Biochemist: The target is a PemK-like protein from Helicobacter cetorum: MHTIQEKFPKEQGQIWMVELGNSNCKGHEQRGSRPFYIISCNTYNEKSKTYIGFFMSTSPKKEQNIFACQVKGIEGHVNVSQIRTLDDERFIKYVGKSSKEELRKILKCFKENILKVDF

The starting design is a 67-residue minibinder: DFFDEFFEVLAEADGNFDRRTKRRLKRLIRRRIRELRREARRTGPEAEVEEQIINAEILYIIVAMAQ

A model of the two together, with the target as the first chain:
């Protein structure tokens, strides 16, 4: 079965609606589409044929938590605690793109609160 | 080429991020970041060098979080 995908190139800093598979869901909590922020660079994406990034959430309860990073003009927030690797087939519809400054802030949030590594 | 070295290491491990492979990739990435930072100090900040540093940092994150 074919999932209809937009032909728009997938690049670092973009937000896409992605389709989650039901075989990976224990407890069946989230099976639909979710917005996903791509952090992996274009060269990595091309060579690996996968995309790494963070899910986004529109939940109002934790909008200012330390793991949440907003992207101007996009509803919701990037949740840096929800990192995933997704295949190209999961990407359905382009939503938008962050600035490079927002990419830096999202990476800083992840480095400081999740990984805690100084390079 | 840095990406060629990165994917060569990963290919030797059949795409598996086992502990040894993660250690090798982290070392490779840290070396690359240090080289780029030295270049930025000598020549001043340039958009291309800054972008390369950011992408190397992202690769480190990917390796550190891989299972």
């Amino acid at each position: 079965m074919h999932t209809i995908q937009e032909k728009f190139p997938k690049e670092q800093g973009q937000i896409w609606m992605v389709e989650l598979g039901n075989s990976n869901c224990k407890g069946h909590e989230q099976r639909g589409s979710r917005p996903f922020y791509i952090i992996s660079c274009n060269t990595y994406n091309e060579k690996s044929k996968t995309y790494i990034g963070f899910f986004m959430s529109t939940s109002p309860k934790k909008e200012q938590n330390i793991f949440a990073c907003q992207v101007k003009g996009i509803e919701g927030h990037v949740n840096v605690s929800q990192i995933r690797t997704l295949d190209d087939e999961r990407f359905i519809k382009y939503v938008g793109k962050s600035s490079k400054e927002e990419l830096r802030k999202i990476l800083k949030c992840f480095k400081e609160n999740i990984l805690k590594v100084d390079f | 080429d840095f990406f060629d070295e990165f994917f060569e290491v990963l290919a030797e491990a059949d795409g598996n991020f086992d502990r040894r492979t993660k250690r090798r990739l982290k070392r490779l990435i840290r070396r690359r970041i240090r080289e780029l930072r030295r270049e930025a100090r000598r020549t001043g900040p340039e958009a291309e060098v800054e972008e390369q540093i950011i992408n190397a940092e992202i690769l480190y994150i990917i390796v550190a979080m891989a299972q």

Where do they meet?

Structural biologist: Binder helix 3 lies across a hydrophobic surface that includes target I39, I52, L107 and F110, bordered by the positively charged K100, R104 and K111. Helix 1 gathers phenylalanines around target Y44, and helix 2 meets the target's terminal F119. Every structure and binding outcome here comes from computation rather than experiment.

Biochemist: The first step combines the binder replacements F7S, I62S and M65I. Is that variant a stronger binder?

Structural biologist: No, it's predicted to be weaker. Originally, F7 rests against target Y44, K47 and S48, I62 against target S40, Y44 and I52, and M65 against target I83 and F110. The variant has no reliable pose. The serines may give up useful hydrophobic surface, but the replacements can't be judged separately. The start remains the working design.

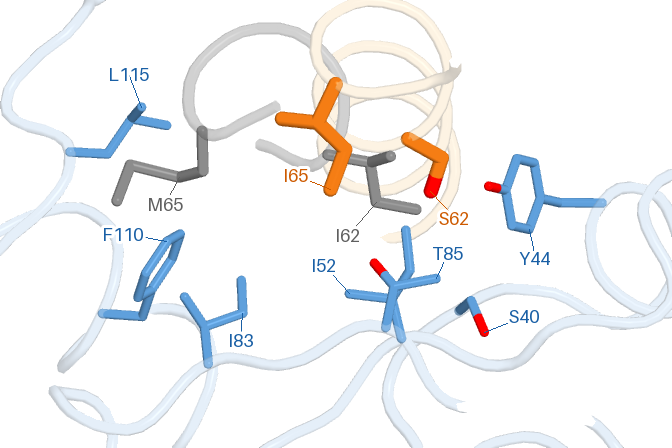
I62S and M65I near target Y44, I52, I83 and F110, with old side chains gray, new ones orange and target residues blue. Dashes in these pictures mark polar contacts in a single prediction; a bond that most other predictions lack is treated as absent in the text.

Biochemist: Do A47N, I54L and I62G together weaken binding?

Structural biologist: No, they're predicted to strengthen it greatly. All lie in helix 3. N47 grazes target R104, where alanine had no steady contact, and position 54 shifts from target R104 to L107. G62 gives up the isoleucine's packing and only brushes target I52 and T85. Elsewhere, binder F3 gains target Y44, while binder Y60 and A64 lose target L115. Less bulk might let the helix settle differently, though no single replacement can take the credit. All three enter the working design.

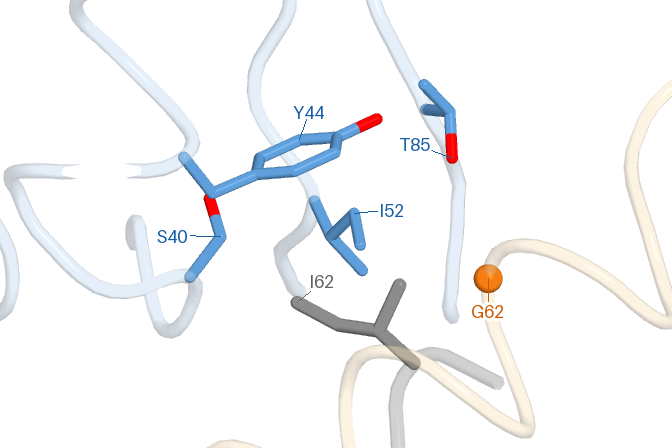
I62G beside target S40, Y44, I52 and T85.

Biochemist: Is E57S an upgrade over that working design?

Structural biologist: No, it's a large predicted downgrade. E57, in helix 3, forms a salt bridge with target K111 and lies against target L115 and F119. Serine has neither the charge nor the reach, which may be why no dependable pose emerges.

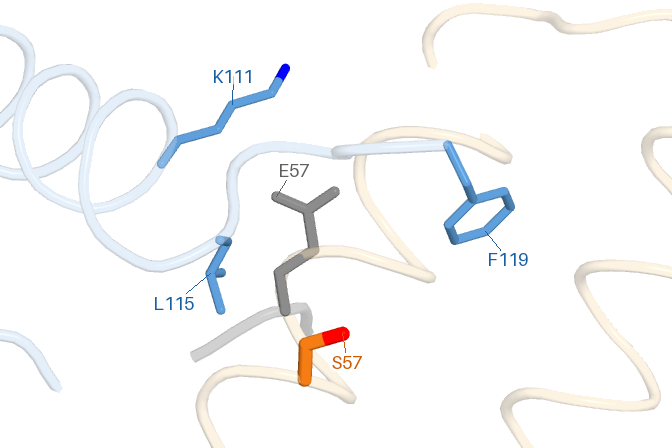
E57S with target K111, L115 and F119.

Biochemist: Would you classify binding with E51R as increased, decreased or unchanged?

Structural biologist: Decreased, sharply, in the prediction. E51 in helix 3 pairs with target R104 in the working design. Arginine would put a positive charge beside another, so repulsion is plausible, although the variant's placement is too uncertain to show it.

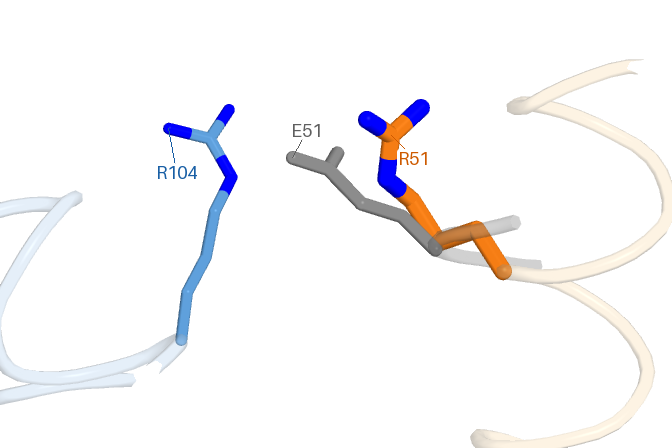
E51R next to target R104.

Biochemist: Is the E57K variant a stronger binder?

Structural biologist: No, it's expected to be far weaker, with no trustworthy pose. Lysine keeps a long side chain but can't form the salt bridge to target K111. Taken with the serine result, that suggests length alone is insufficient and the negative charge matters.

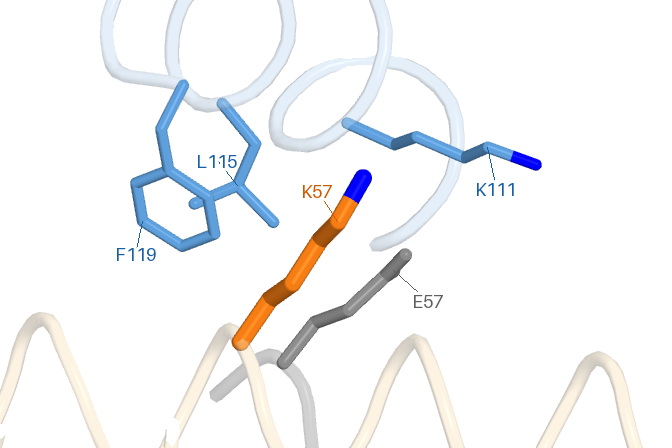
E57K among target K111, L115 and F119.

Biochemist: Does combining R37L with M65F weaken binding?

Structural biologist: Yes, modelled binding falls steeply. R37 in helix 2 leans on target F119 and hydrogen-bonds to its backbone, while M65, near the end of helix 3, touches target I83. Leucine's side chain can't donate that bond, and a rigid ring may fit poorly where methionine flexes. Without a credible pose, either could be responsible.

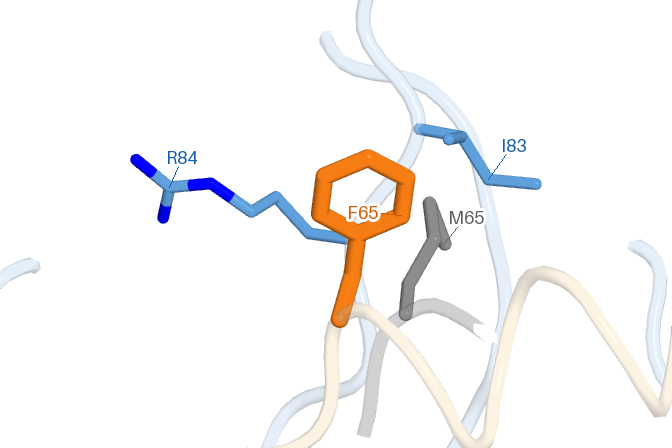
M65F beside target I83 and R84.

Biochemist: Is the combination of F7M, E51Y and E57L an upgrade?

Structural biologist: No, it's a major computed downgrade, and the binder can't be placed reliably. It removes the ring lying against target Y44, K47 and S48, along with the acids that pair with target R104 and K111. Lost charge pairing would fit the earlier steps, but methionine's own effect is unresolved.

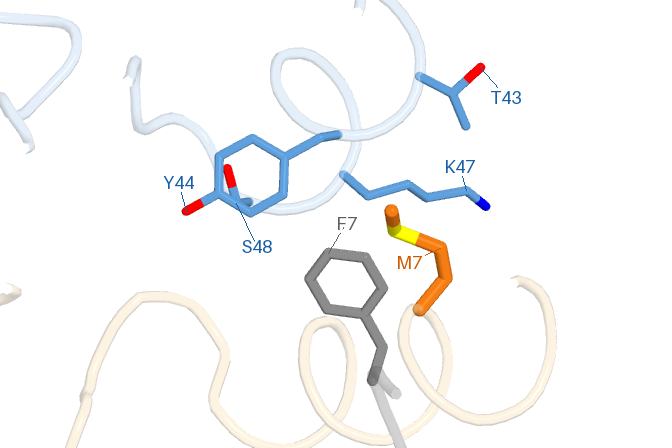
F7M with target T43, Y44, K47 and S48.

Biochemist: How would you classify the effect of F7L with Y60L?

Structural biologist: Predicted binding is greatly decreased. F7 in helix 1 covers the patch around target Y44, and Y60 in helix 3 meets target F119. The variant yields no convincing arrangement. Leucine is still hydrophobic, so a broad, flat ring may matter at one or both positions.

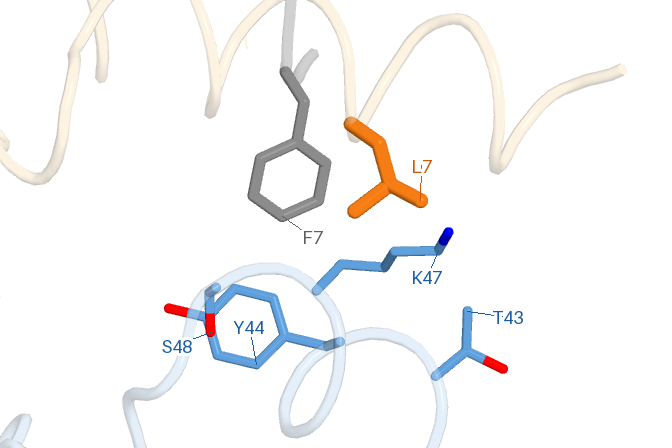
F7L near target T43, Y44, K47 and S48.

Biochemist: Is the D4T variant a stronger binder?

Structural biologist: No, it's predicted to bind about as well. D4 in helix 1 makes a salt bridge with target K47, whereas threonine finds no lasting partner. That bridge seems to contribute little, as often happens when water competes for the charges. The working design keeps D4.

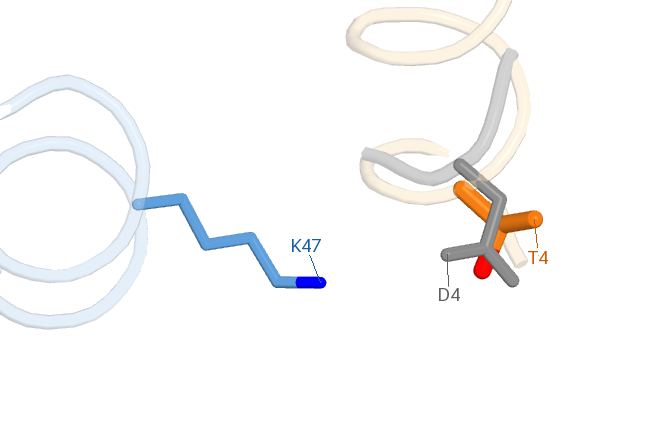
D4T beside target K47.

Biochemist: Does F3L weaken binding?

Structural biologist: Yes, severely, according to the prediction. F3 in helix 1 spans target C41, T43 and Y44, and with leucine the binder's position becomes uncertain. Since this replacement stands alone, it suggests that the patch needs phenylalanine's size or shape as well as its hydrophobicity.

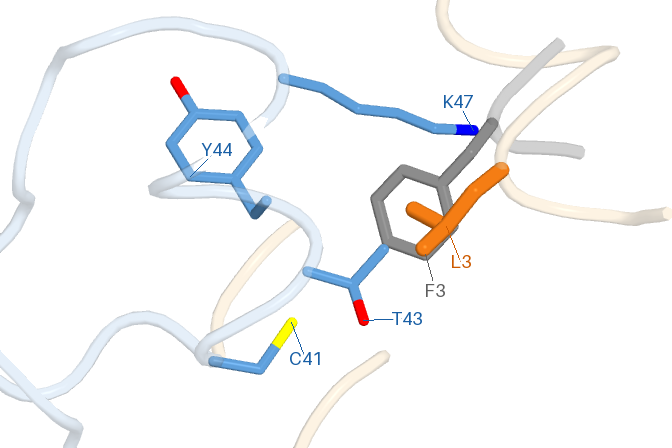
F3L with target C41, T43, Y44 and K47.

Biochemist: Is I33K with R37Y an upgrade over the working design?

Structural biologist: No, it's a steep predicted downgrade. Both helix 2 residues originally press against target F119. K33 now only skims it, and Y37 has no steady contact, so the backbone hydrogen bond is gone. Binder K26, I29 and R30 meet that phenylalanine instead, but the rearrangement apparently doesn't compensate.

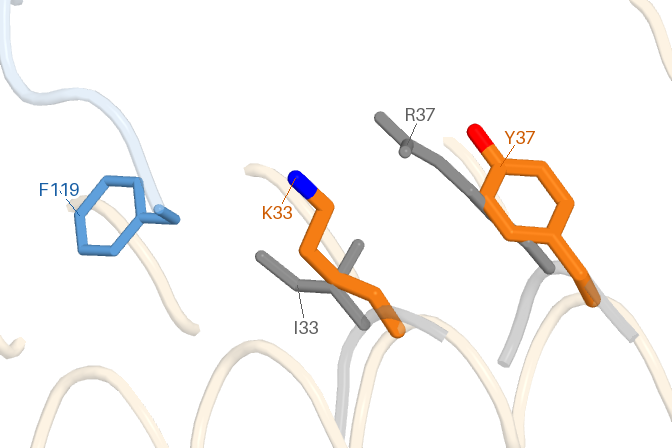
R37Y and I33K around target F119, with the old binder laid onto the new pose.

Biochemist: With I58V, is binding increased, decreased or unchanged?

Structural biologist: Increased, as modelled. In the middle of helix 3, I58 contacts target I39, I52 and L107, while valine contacts target I39, S40 and I52. Binder E57 also gains packing against target K111. Valine keeps the branched hydrophobic shape with one carbon fewer, perhaps allowing a closer fit. V58 is carried forward.

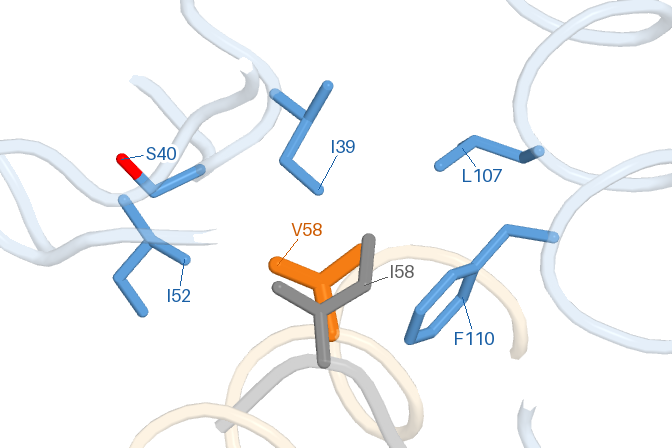
I58V among target I39, S40, I52, L107 and F110.

Biochemist: Is the F6W variant a stronger binder?

Structural biologist: No, it's computed to be much weaker. Either ring at this helix 1 position sits against target Y44, so the contacts don't explain the loss. Tryptophan's extra bulk may be awkward here.

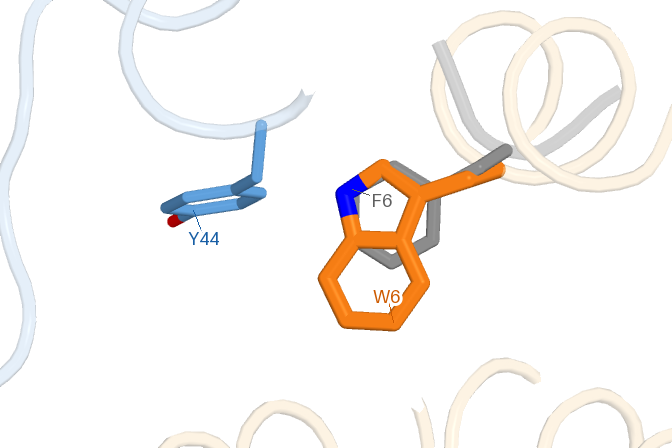
F6W next to target Y44.

Biochemist: Do E51D and M65I together weaken binding?

Structural biologist: No, they strengthen predicted binding. By now E51 bridges to target K100 and R104, and the shorter aspartate retains the R104 pairing. I65 touches target I83 as methionine did, and binder F3 picks up target K47. Charge and hydrophobic character are preserved with less flexible side chains, which might help, but their shares can't be separated. Both join the working design.

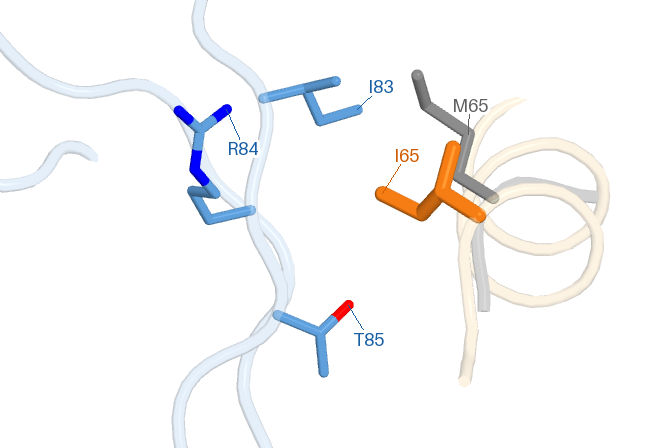
M65I beside target I83, R84 and T85.

Biochemist: Is D51N an upgrade?

Structural biologist: No, it's a predicted downgrade. The salt bridge to target R104 becomes a hydrogen bond, and although binder V58 gains contact with target S40, that doesn't appear to offset it. Asparagine is nearly aspartate's size but neutral, so the comparison points to charge. D51 stays.

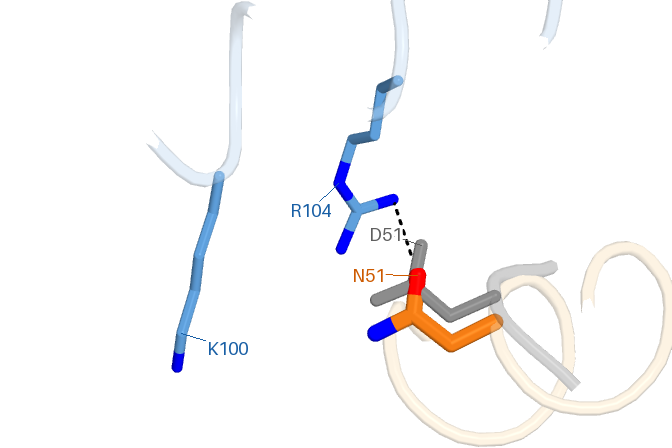
D51N with target K100 and R104.

Biochemist: How would you classify the effect of I61A on binding?

Structural biologist: Increased, in the prediction. I61 in helix 3 touches target F110 and L115, and alanine keeps only F110. Meanwhile, binder V58 gains target S40 and binder I65 gains target R84. A smaller side chain may let neighbouring turns of the helix sit closer. The working design takes A61.

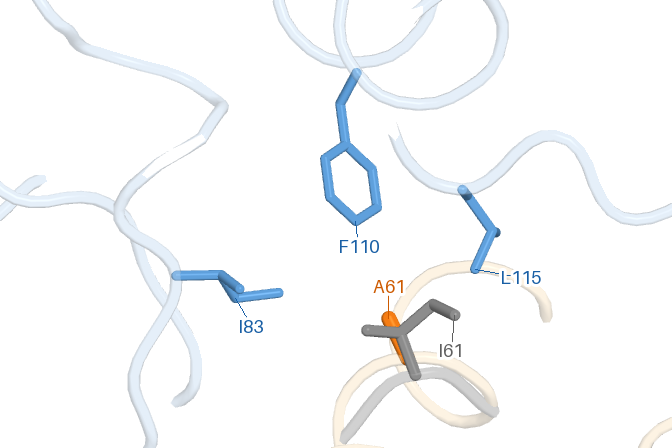
I61A near target I83, F110 and L115.

Biochemist: Is the N55D variant a stronger binder?

Structural biologist: No, its expected binding is about the same. Either residue at this helix 3 position hydrogen-bonds to target Q12 and rests on target C41, so the added charge seems to offer little. Binder R37 also comes near the like-charged target K111, without an evident net cost. N55 stays.

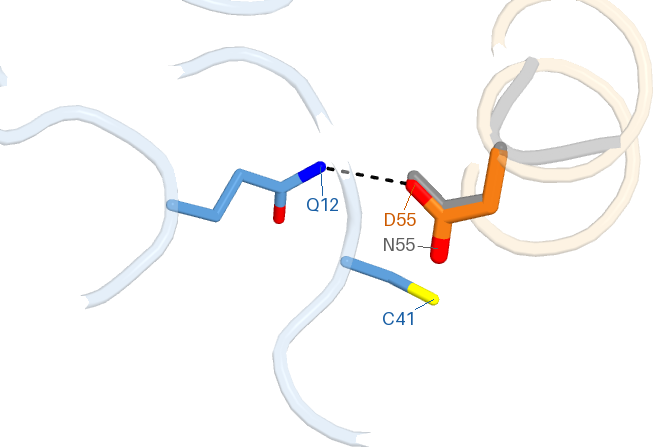
N55D beside target Q12 and C41.

Biochemist: Do F6L, R30Y and Y60K together weaken binding?

Structural biologist: Yes, the predicted loss is large. L6 scarcely reaches target Y44. R30 in helix 2 had hydrogen-bonded to the backbone of target D118 and touched F119, and Y60 had covered target V117 and F119, but neither replacement holds a steady contact. Binder I33 also loses target F119, binder F3 loses target K47, and binder R37 loses its backbone bond and nears target K111. Both flanks seem to loosen, so the blame can't be assigned to one replacement.

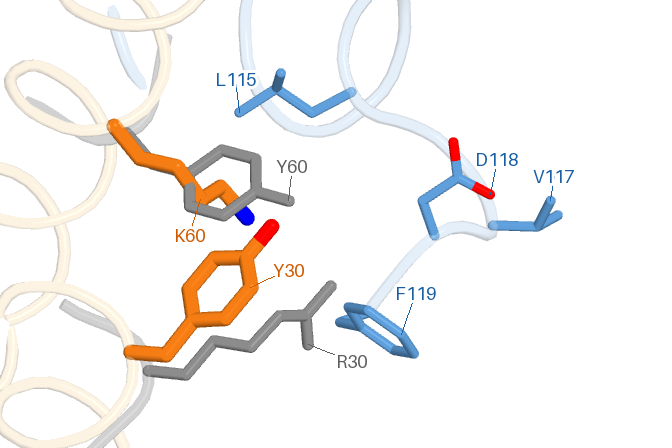
R30Y and Y60K with target L115, V117, D118 and F119.

Biochemist: Is F6Y with N55D an upgrade over the working design?

Structural biologist: No, it's a sideways move in predicted binding. Tyrosine keeps the contact with target Y44, and aspartate keeps those with target Q12 and C41. Since N55D alone changes little, the added hydroxyl appears tolerated too. Neither replacement is kept.

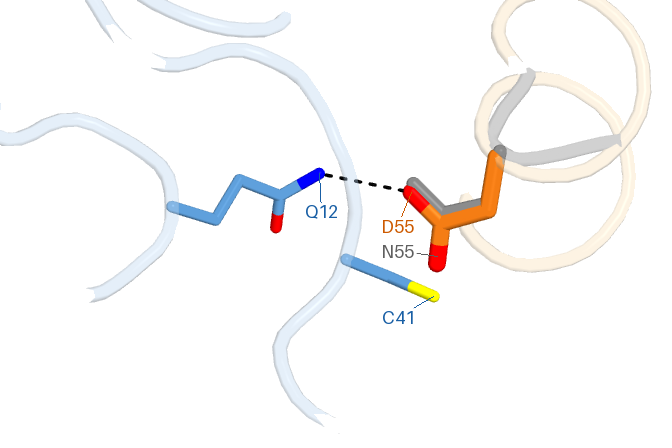
N55D with target Q12 and C41.

Biochemist: Which design comes out best overall?

Structural biologist: The one carrying A47N, E51D, I54L, I58V, I61A, I62G and M65I. Its interface is confidently modelled, and it's predicted to bind far better than the start: DFFDEFFEVLAEADGNFDRRTKRRLKRLIRRRIRELRREARRTGPENEVEDQILNAEVLYAGVAIAQ

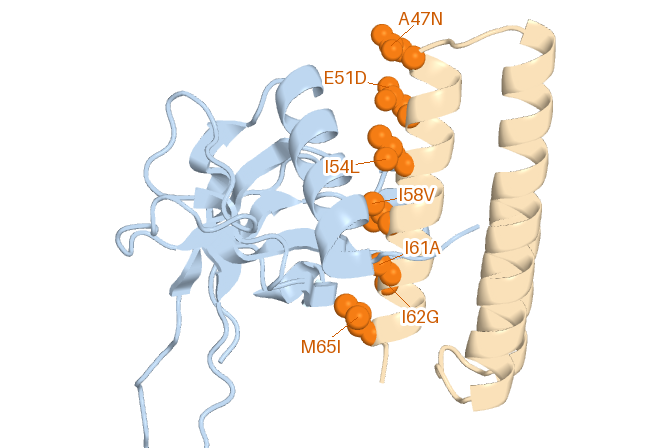
The final complex, with the target pale blue, the binder pale orange and side chains that differ from the start as orange spheres.

Biochemist: So what does this target want from a binder?

Structural biologist: The predictions favor compact side chains where helix 3 crosses the hydrophobic centre: valine at 58 against target I39 and I52, and alanine at 61 against target F110. Binder N47, L54, G62 and I65 belong to favorable combinations, though their individual value is unresolved.

They also favor acids at binder 51 and 57, the first facing target K100 and R104 and the second facing target K111. Avoid neutralizing or reversing either charge. Binder 4 and 55 are more forgiving, accepting threonine and aspartate respectively.

Around target Y44, they favor phenylalanine at binder 3, where leucine is costly, and phenylalanine or tyrosine at 6, where tryptophan is costly. Binder F7 looks worth keeping too, as do R30, I33, R37 and Y60, which hold the target's tail through packing and the arginines' hydrogen bonds to its backbone. The evidence for those five comes only from combined replacements, but every step that disturbs them lowers predicted binding.